# Fitting a nanobody to an acylphosphatase

How can a binder cover nonpolar side chains without leaving nearby charges and backbone groups short of partners? That is the problem at this site, where helix and strand present a mixed surface on an acylphosphatase from Candidatus Altiarchaeales archaeon HGW-Altiarchaeales-1. All structures and binding outcomes here are computed, and none has been measured.

Target: MYKIKIKGIVQGVGFRPFIYRECVKRNLNGYVKNTGEGVEVVIDDDIENFTEILKGEIPPLARIESYEIFDLNETDKFNGFKILESSEGKGISFVPADAL

Starting nanobody: QVQLVESGGGPVEAGGSLRLSCAASGRTFSIKEMAWFRQAPGKEREFLSVLYFGSDSTSIADSVKGRFTMSRDPAKITVYLQMNGLKPEDTAVYYCAANPIIIRATRPKASFYDDWGQGTQVTVSS

Folding the sequences together gives this model.
């Protein structure tokens, strides 16, 4: 399981819908949400496939300045990929999709 | 867009030292970080160290901490890997990699990097 924190011009530029579409297309499960400093993504596997999204064609008004990848060392799985509200997942350490 | 050339490899006896260099050319102003990896025969590329050009901060893998040190040339886009106390298990091809954005990871992977040098062989004899 991986958490990715993305910084730059990534809010209000279609970035979350873009991440959603690319993750669904690639069968990546987890979520994306806005945060105070950018965008947070959590995926349950295949970080290498996810990073290819960030190297590709992002929305024309978006700019990625940096990102951080945290290996959470967890094996729990999500059910599908979701766009969360910015307050959702706050204080979540991790909750399996089947527990929700 | 960038070209990376490693140098300074070669044979060395166990307990010896080597200093590897990686010189960047082409669109070098776009480089935000540079990293060292190595690949032993039949193994995947192993992360060793990264330097972030904005802060000049470095991170180093636990497996080589205390023996390997990464640094840069203050005047040009060139990074160094100082390798001390070399062991036969350090025998590998050593690769330089670069990114146009900063990627901070708890476990950096070779797949995070698209720009690579051709590598330099380090052979540590017992």
């Amino acid at each position: 399981m991986y958490k990715i924190k993305i910084k730059g011009i990534v809010q209000g530029v279609g970035f979350r819908p873009f991440i959603y579409r690319e993750c669904v297309k690639r069968n990546l499960n987890g979520y994306v949400k806005n945060t105070g400093e950018g965008v947070e993504v959590v995926i349950d596997d295949d970080i290498e496939n996810f990073t290819e999204i960030l190297k590709g064609e992002i929305p024309p008004l978006a700019r990625i300045e940096s990102y951080e990848i945290f290996d959470l060392n967890e094996t729990d799985k999500f059910n599908g990929f979701k766009i969360l509200e910015s307050s959702e997942g706050k204080g979540i350490s991790f909750v399996p999709a089947d527990a929700l | 867009q960038v070209q990376l050339v490693e140098s300074g490899g070669g044979p060395v006896e166990a307990g010896g030292s080597l200093r590897l260099s990686c010189a960047a050319s082409g669109r070098t102003f776009s480089i935000k970080e540079m990293a060292w990896f190595r690949q032993a025969p039949g193994k995947e590329r192993e992360f060793l160290s990264v330097l972030y050009f904005g802060s000049d901060s470095t991170s180093i893998a636990d497996s080589v901490k205390g023996r390997f040190t990464m640094s840069r040339d203050p005047a040009k886009i060139t990074v160094y890997l100082q390798m001390n106390g070399l062991k036969p298990e350090d025998t590998a091809v050593y690769y330089c990699a670069a990114n146009p954005i900063i990627i901070r990871a708890t476990r950096p992977k070779a797949s995070f990097y698209d720009d690579w040098g051709q590598g330099t062989q380090v052979t540590v004899s017992s």

Numbering runs sequentially along each chain, without an antibody scheme. The nanobody's CDR3 loop meets the target's strand at I64 to D71 and its helical residues I47, E48, T51 and K55. Every substitution is in the binder, within CDR3 unless noted. Each variant is made from, and compared with, the working design, the best so far.

## N99D + I102V

Problem: Binder N99 has no steady contact, while I102 rests against target S66 and pairs its backbone with target Y67. What do an added charge and a smaller side chain do?

Solution: Predicted affinity decreases sharply. No reliable binding geometry emerges, and neither substitution can be blamed individually.

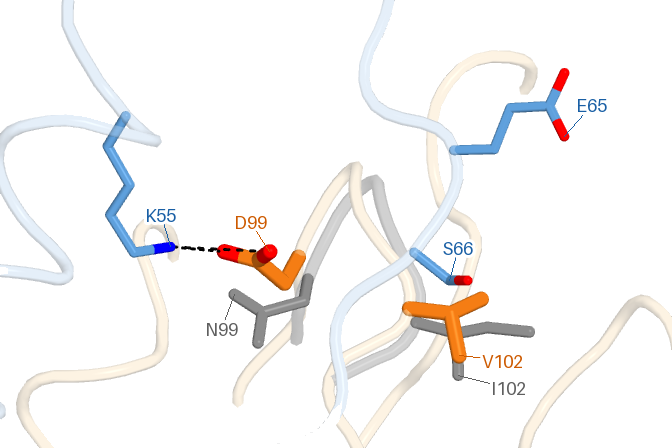
N99D + I102V with target K55, E65 and S66; close-ups show old side chains gray, new ones orange and target residues blue. Throughout, dashed lines are the polar contacts of just the one model drawn; the text goes by what most predictions agree on, which may be fewer bonds.

## F112A + Y113S

Problem: Binder F112 covers target I47, T51 and I69, and Y113 grazes target K55. What happens when both rings go?

Solution: The variant is far inferior by the score, and its placement is uncertain. Alanine probably cannot cover the largely nonpolar patch, though losing the tyrosine may also matter.

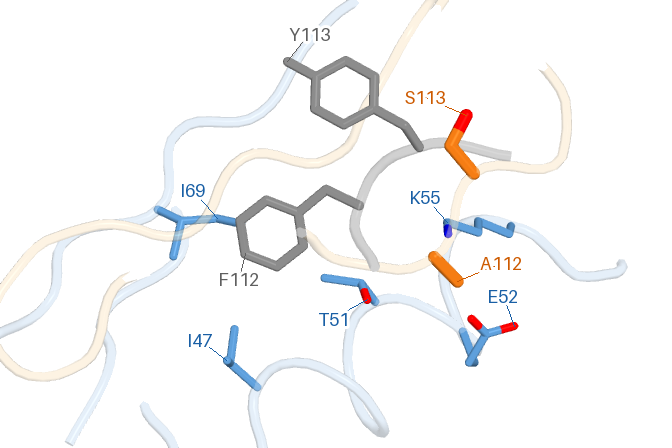
F112A + Y113S laid onto the earlier pose, with target I47, T51, K55 and I69.

## I101H

Problem: Binder I101 lies against target Y67. How does histidine compare?

Solution: A large decrease in predicted affinity follows. The complex cannot be modelled reliably, but a flat, polar ring plausibly fits this spot less well than branched hydrocarbon.

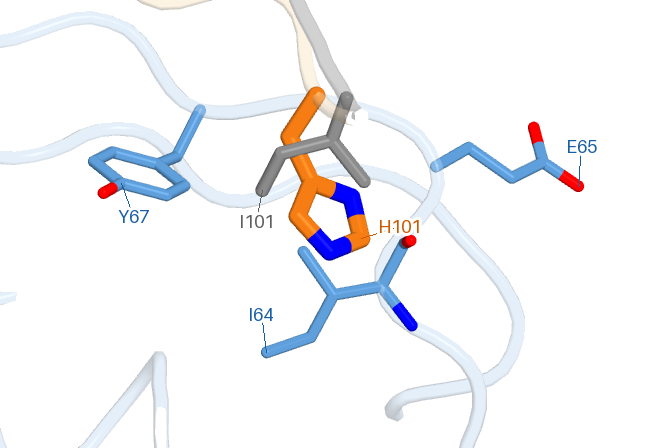
I101H with target I64, E65 and Y67.

## R104M

Problem: Binder R104 forms backbone hydrogen bonds with target Y67 and I69 and leans on target E68. What does an uncharged chain change?

Solution: Predicted affinity decreases. Methionine keeps those contacts, while binder T106 loses a hydrogen bond to target D71 and binder R107 gains one to target N73. Arginine's charge may suit the acidic E68, even without a salt bridge.

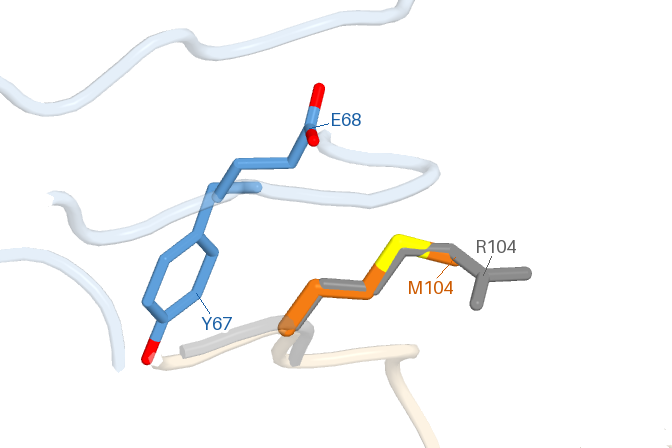
R104M with target Y67 and E68.

## I103L + R104F

Problem: Binder I103 touches target Y67, and R104 lies along target Y67 to I69. How do leucine and phenylalanine fare?

Solution: This pair is inferior by the score and yields no trustworthy pose. Losing the positive charge could again contribute, but leucine's effect cannot be separated.

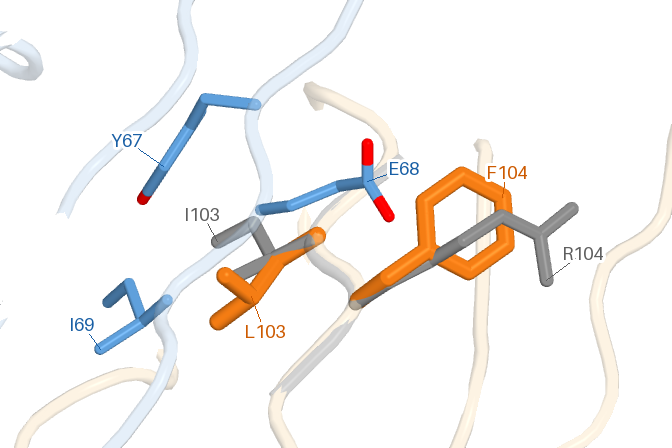
I103L + R104F with target Y67, E68 and I69.

## E33I + I102V

Problem: Binder E33, in CDR1, has no steady contact, and I102 meets target S66 and Y67. What follows from replacing both?

Solution: Predicted affinity increases, and this becomes the working design. Valine keeps the old contacts, binder I101 now reaches target S66, and I33 remains off the interface. Since I102V also appeared in a much poorer variant, an indirect effect of E33I, perhaps on CDR3's shape, is plausible but unproven.

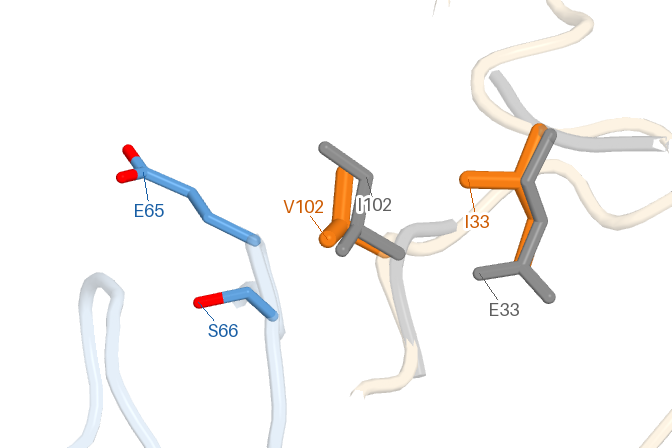
E33I + I102V with target E65 and S66.

## V102R

Problem: Binder V102 touches target S66 and bonds to the backbone of target Y67. What does a long, charged side chain do here?

Solution: Predicted affinity is essentially unchanged, so valine stays. Arginine makes the same contacts, suggesting that this position works largely through its backbone.

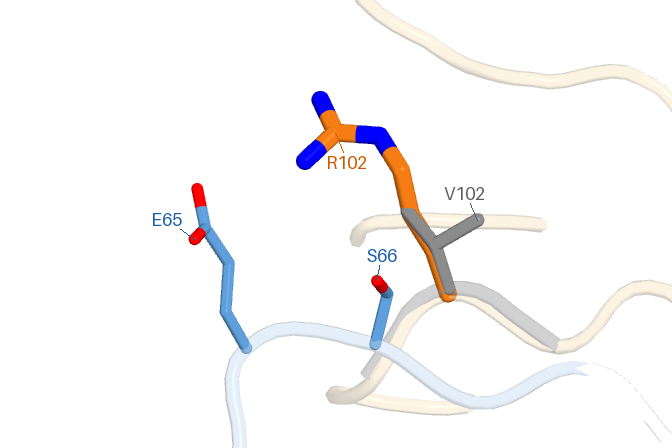
V102R with target E65 and S66.

## N99D + V102I

Problem: Binder N99 still lacks a steady partner, and V102 sits against target S66 and Y67. How do aspartate and a return to isoleucine perform?

Solution: The variant is superior by the score, and both substitutions carry forward. D99 forms a salt bridge with target K55, which binder D114 also packs against, and I102 adds a backbone hydrogen bond to target E65. Either substitution could help. N99D's earlier result, alongside E33 and V102, suggests that context matters.

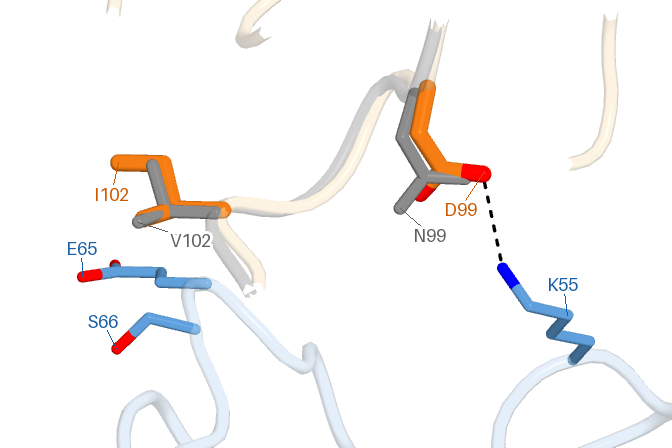
N99D + V102I with target K55, E65 and S66.

## I102L + I103P

Problem: Binder I102 pairs with the backbone of target E65 and Y67, and I103 rests on that tyrosine. What do leucine and proline do?

Solution: Predicted affinity decreases steeply, with no dependable pose. Proline may distort the segment that pairs with the target strand, although it is not tested alone.

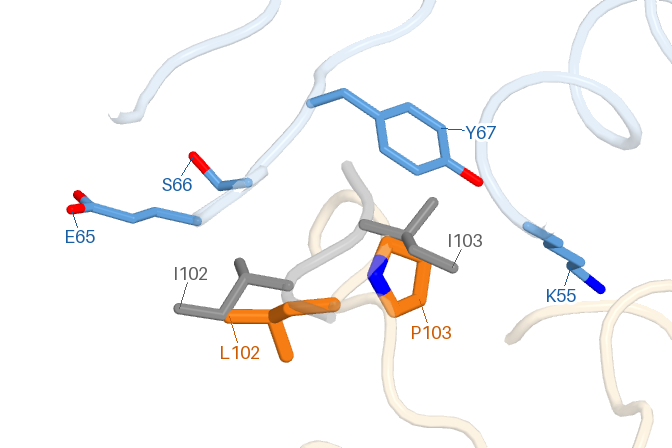
I102L + I103P with target K55, E65, S66 and Y67.

## D99G

Problem: Binder D99 forms a salt bridge with target K55. What happens without its side chain?

Solution: The score shows little difference, and D99 is retained. Both the bridge and binder I102's hydrogen bond to target E65 disappear, so neither seems essential.

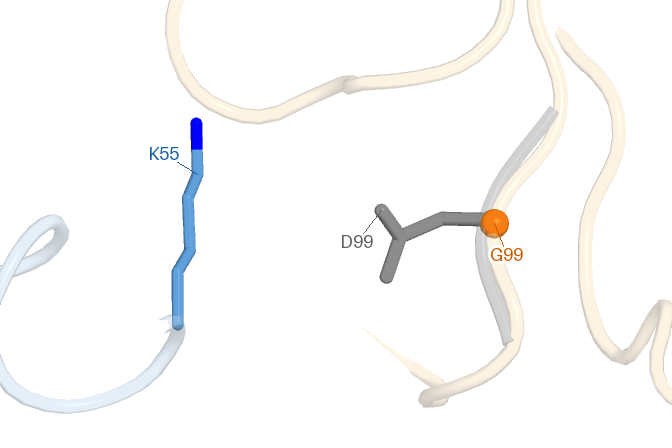
D99G with target K55.

## D99L + I102P

Problem: Binder D99 pairs with target K55, while I102 lies along target E65 to Y67. How do leucine and proline compare?

Solution: Predicted affinity decreases. L99 only brushes target Y67, and P102 keeps its contacts with target S66 and Y67 but not E65. Binder R104 and K109 stop packing against target E68 and E48, respectively. D99G shed the same salt bridge and E65 bond without cost, so a wider loop shift is the likelier cause.

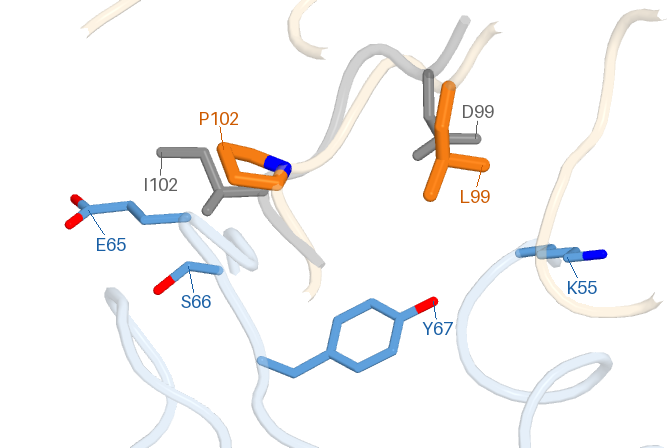
D99L + I102P with target K55, E65, S66 and Y67.

## T106S

Problem: In the starting complex, binder T106 hydrogen-bonds to the backbone of target I69 and D71 and touches target F70. What does removing its methyl group do?

Solution: Predicted affinity increases, and S106 joins the working design. Serine makes only glancing contact with target I69 and D71, so the contacts do not explain the gain.

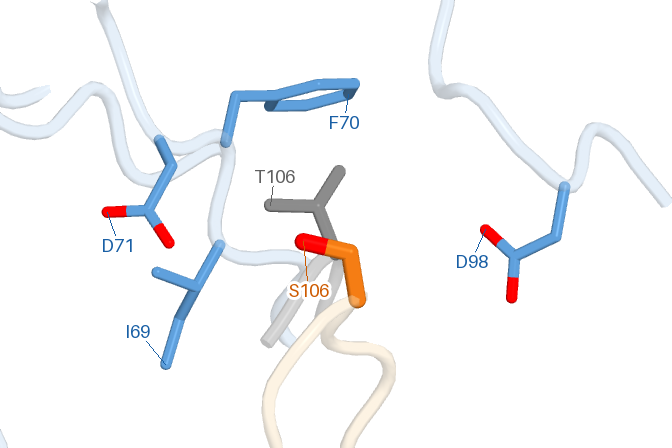
T106S with target I69, F70 and D71.

## I101L + I102T

Problem: Binder I101 now nestles against target I64, S66 and Y67, and I102 runs along target E65 to Y67. How do similarly sized replacements fare?

Solution: The result is far inferior by the score. L101 loses target S66 and T102 loses the bond to target E65, although binder K109 gains a salt bridge with target E48. Since position 102 accepts even arginine, leucine's different branching is a reasonable suspect, but it is not isolated.

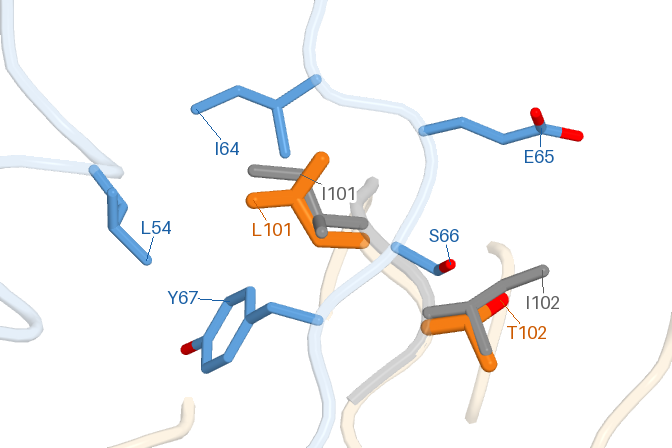
I101L + I102T with target I64, E65, S66 and Y67.

## I101M

Problem: Binder I101 contacts target I64, S66 and Y67. How does an unbranched nonpolar chain compare?

Solution: Predicted affinity decreases. Methionine reaches target I64 and Y67 but, like leucine, misses S66. Isoleucine's branch close to the backbone probably fits better and favors an extended conformation.

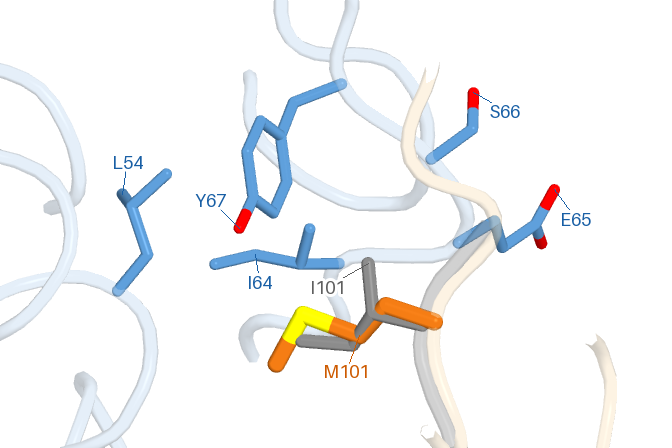
I101M with target I64, S66 and Y67.

## I102H + I103Q

Problem: Binder I102 and I103 lie against target E65 to Y67. What happens when both become polar?

Solution: Predicted affinity decreases greatly, and the binding mode is unresolved. Glutamine may cover target Y67 poorly, though histidine could share responsibility.

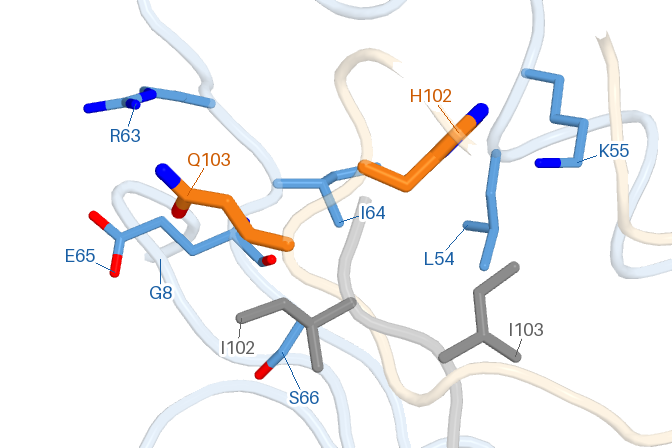
I102H + I103Q laid onto the earlier pose, with target I64, E65 and S66.

## K109R

Problem: Binder K109 lies across target I47 and E48. What does arginine change?

Solution: By the score the two are comparable, so lysine stays. Arginine keeps the packing and adds a salt bridge to target E48 and a hydrogen bond to target Y2. Binder S111 loses its hydrogen bond to that glutamate, which may offset the additions.

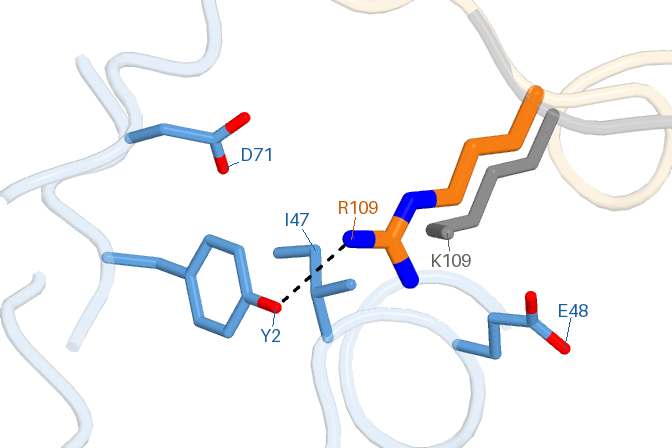
K109R with target Y2, I47 and E48.

## S59R

Problem: Binder S59, in CDR2, has no steady contact. What does a longer, positive side chain do?

Solution: Predicted affinity holds about level, and serine is kept. Arginine finds no lasting partner either, which probably explains the indifference.

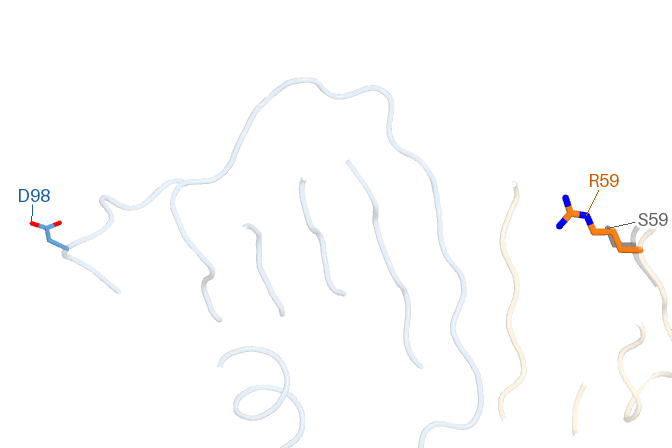
S59R with target D98.

## I101M + R107Y

Problem: Binder I101 touches target I64, S66 and Y67, while R107 forms a salt bridge with target D71. How does this pair of substitutions fare?

Solution: The variant is inferior by the score. M101 again misses target S66, and Y107 makes no steady contact. I101M alone is also inferior, so the salt bridge's value remains unclear.

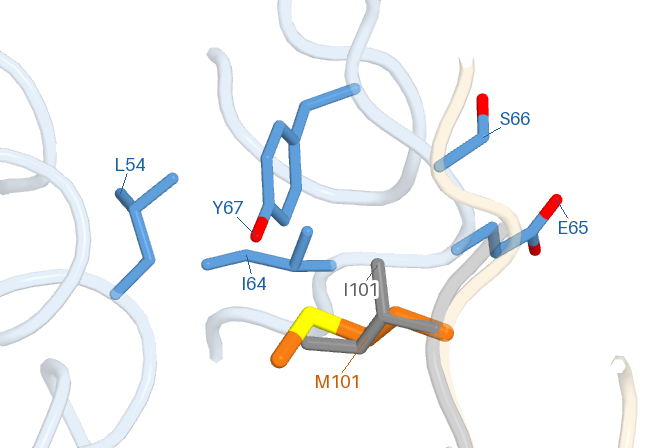
I101M with target I64, S66 and Y67.

## Y113G

Problem: Binder Y113 only skims target K55. What does glycine do in its place?

Solution: Predicted affinity decreases markedly, and no convincing pose remains. So slight a contact cannot explain this. Tyrosine may support the loop's shape, whereas glycine adds flexibility, which also means F112A cannot take sole blame for the earlier F112A + Y113S result.

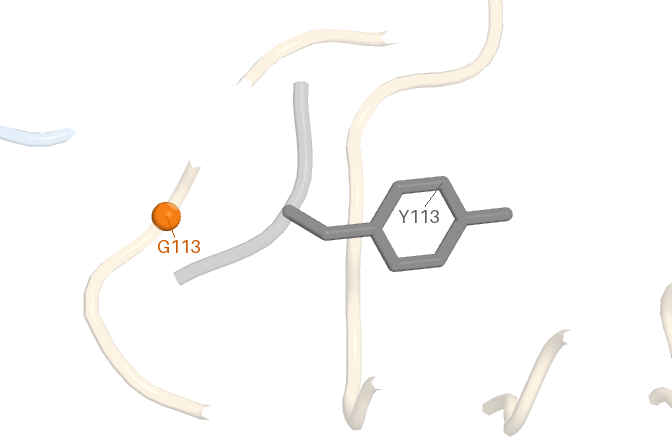
Y113G laid onto the earlier pose, with no target residue close enough to draw.

## What this target wants

The best design carries E33I + N99D + T106S. It is far superior to the start by the score, and its interface is predicted with confidence.

Final nanobody: QVQLVESGGGPVEAGGSLRLSCAASGRTFSIKIMAWFRQAPGKEREFLSVLYFGSDSTSIADSVKGRFTMSRDPAKITVYLQMNGLKPEDTAVYYCAADPIIIRASRPKASFYDDWGQGTQVTVSS

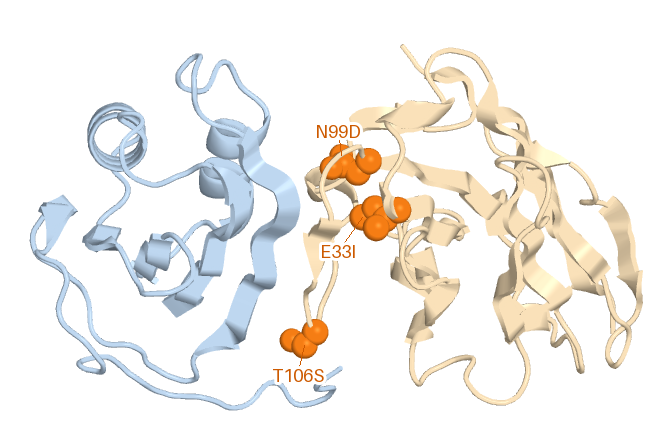
The final complex, with target pale blue, binder pale orange and side chains differing from the start as orange spheres.

The predictions favor an extended CDR3 whose positions 102 and 104 pair their backbone with target E65, Y67 and I69. Binder position 101 prefers isoleucine against target I64, S66 and Y67. Position 102 is more permissive, with isoleucine, valine and arginine all workable. I103 on target Y67 and F112 over target I47, T51 and I69 supply nonpolar cover worth keeping, though neither is varied alone.

Around this core, the models favor arginine at binder 104 beside target E68, and accept lysine or arginine at 109 beside target E48. Binder D99 and D114 pair with target K55, and R107 with target D71, but added salt bridges do not reliably increase predicted affinity. Residues with little contact also count: the predictions favor Y113 and S106, and possibly I33.

They argue against replacing I101, neutralizing R104 or removing the ring at 113, and suggest caution with proline at 102 or 103.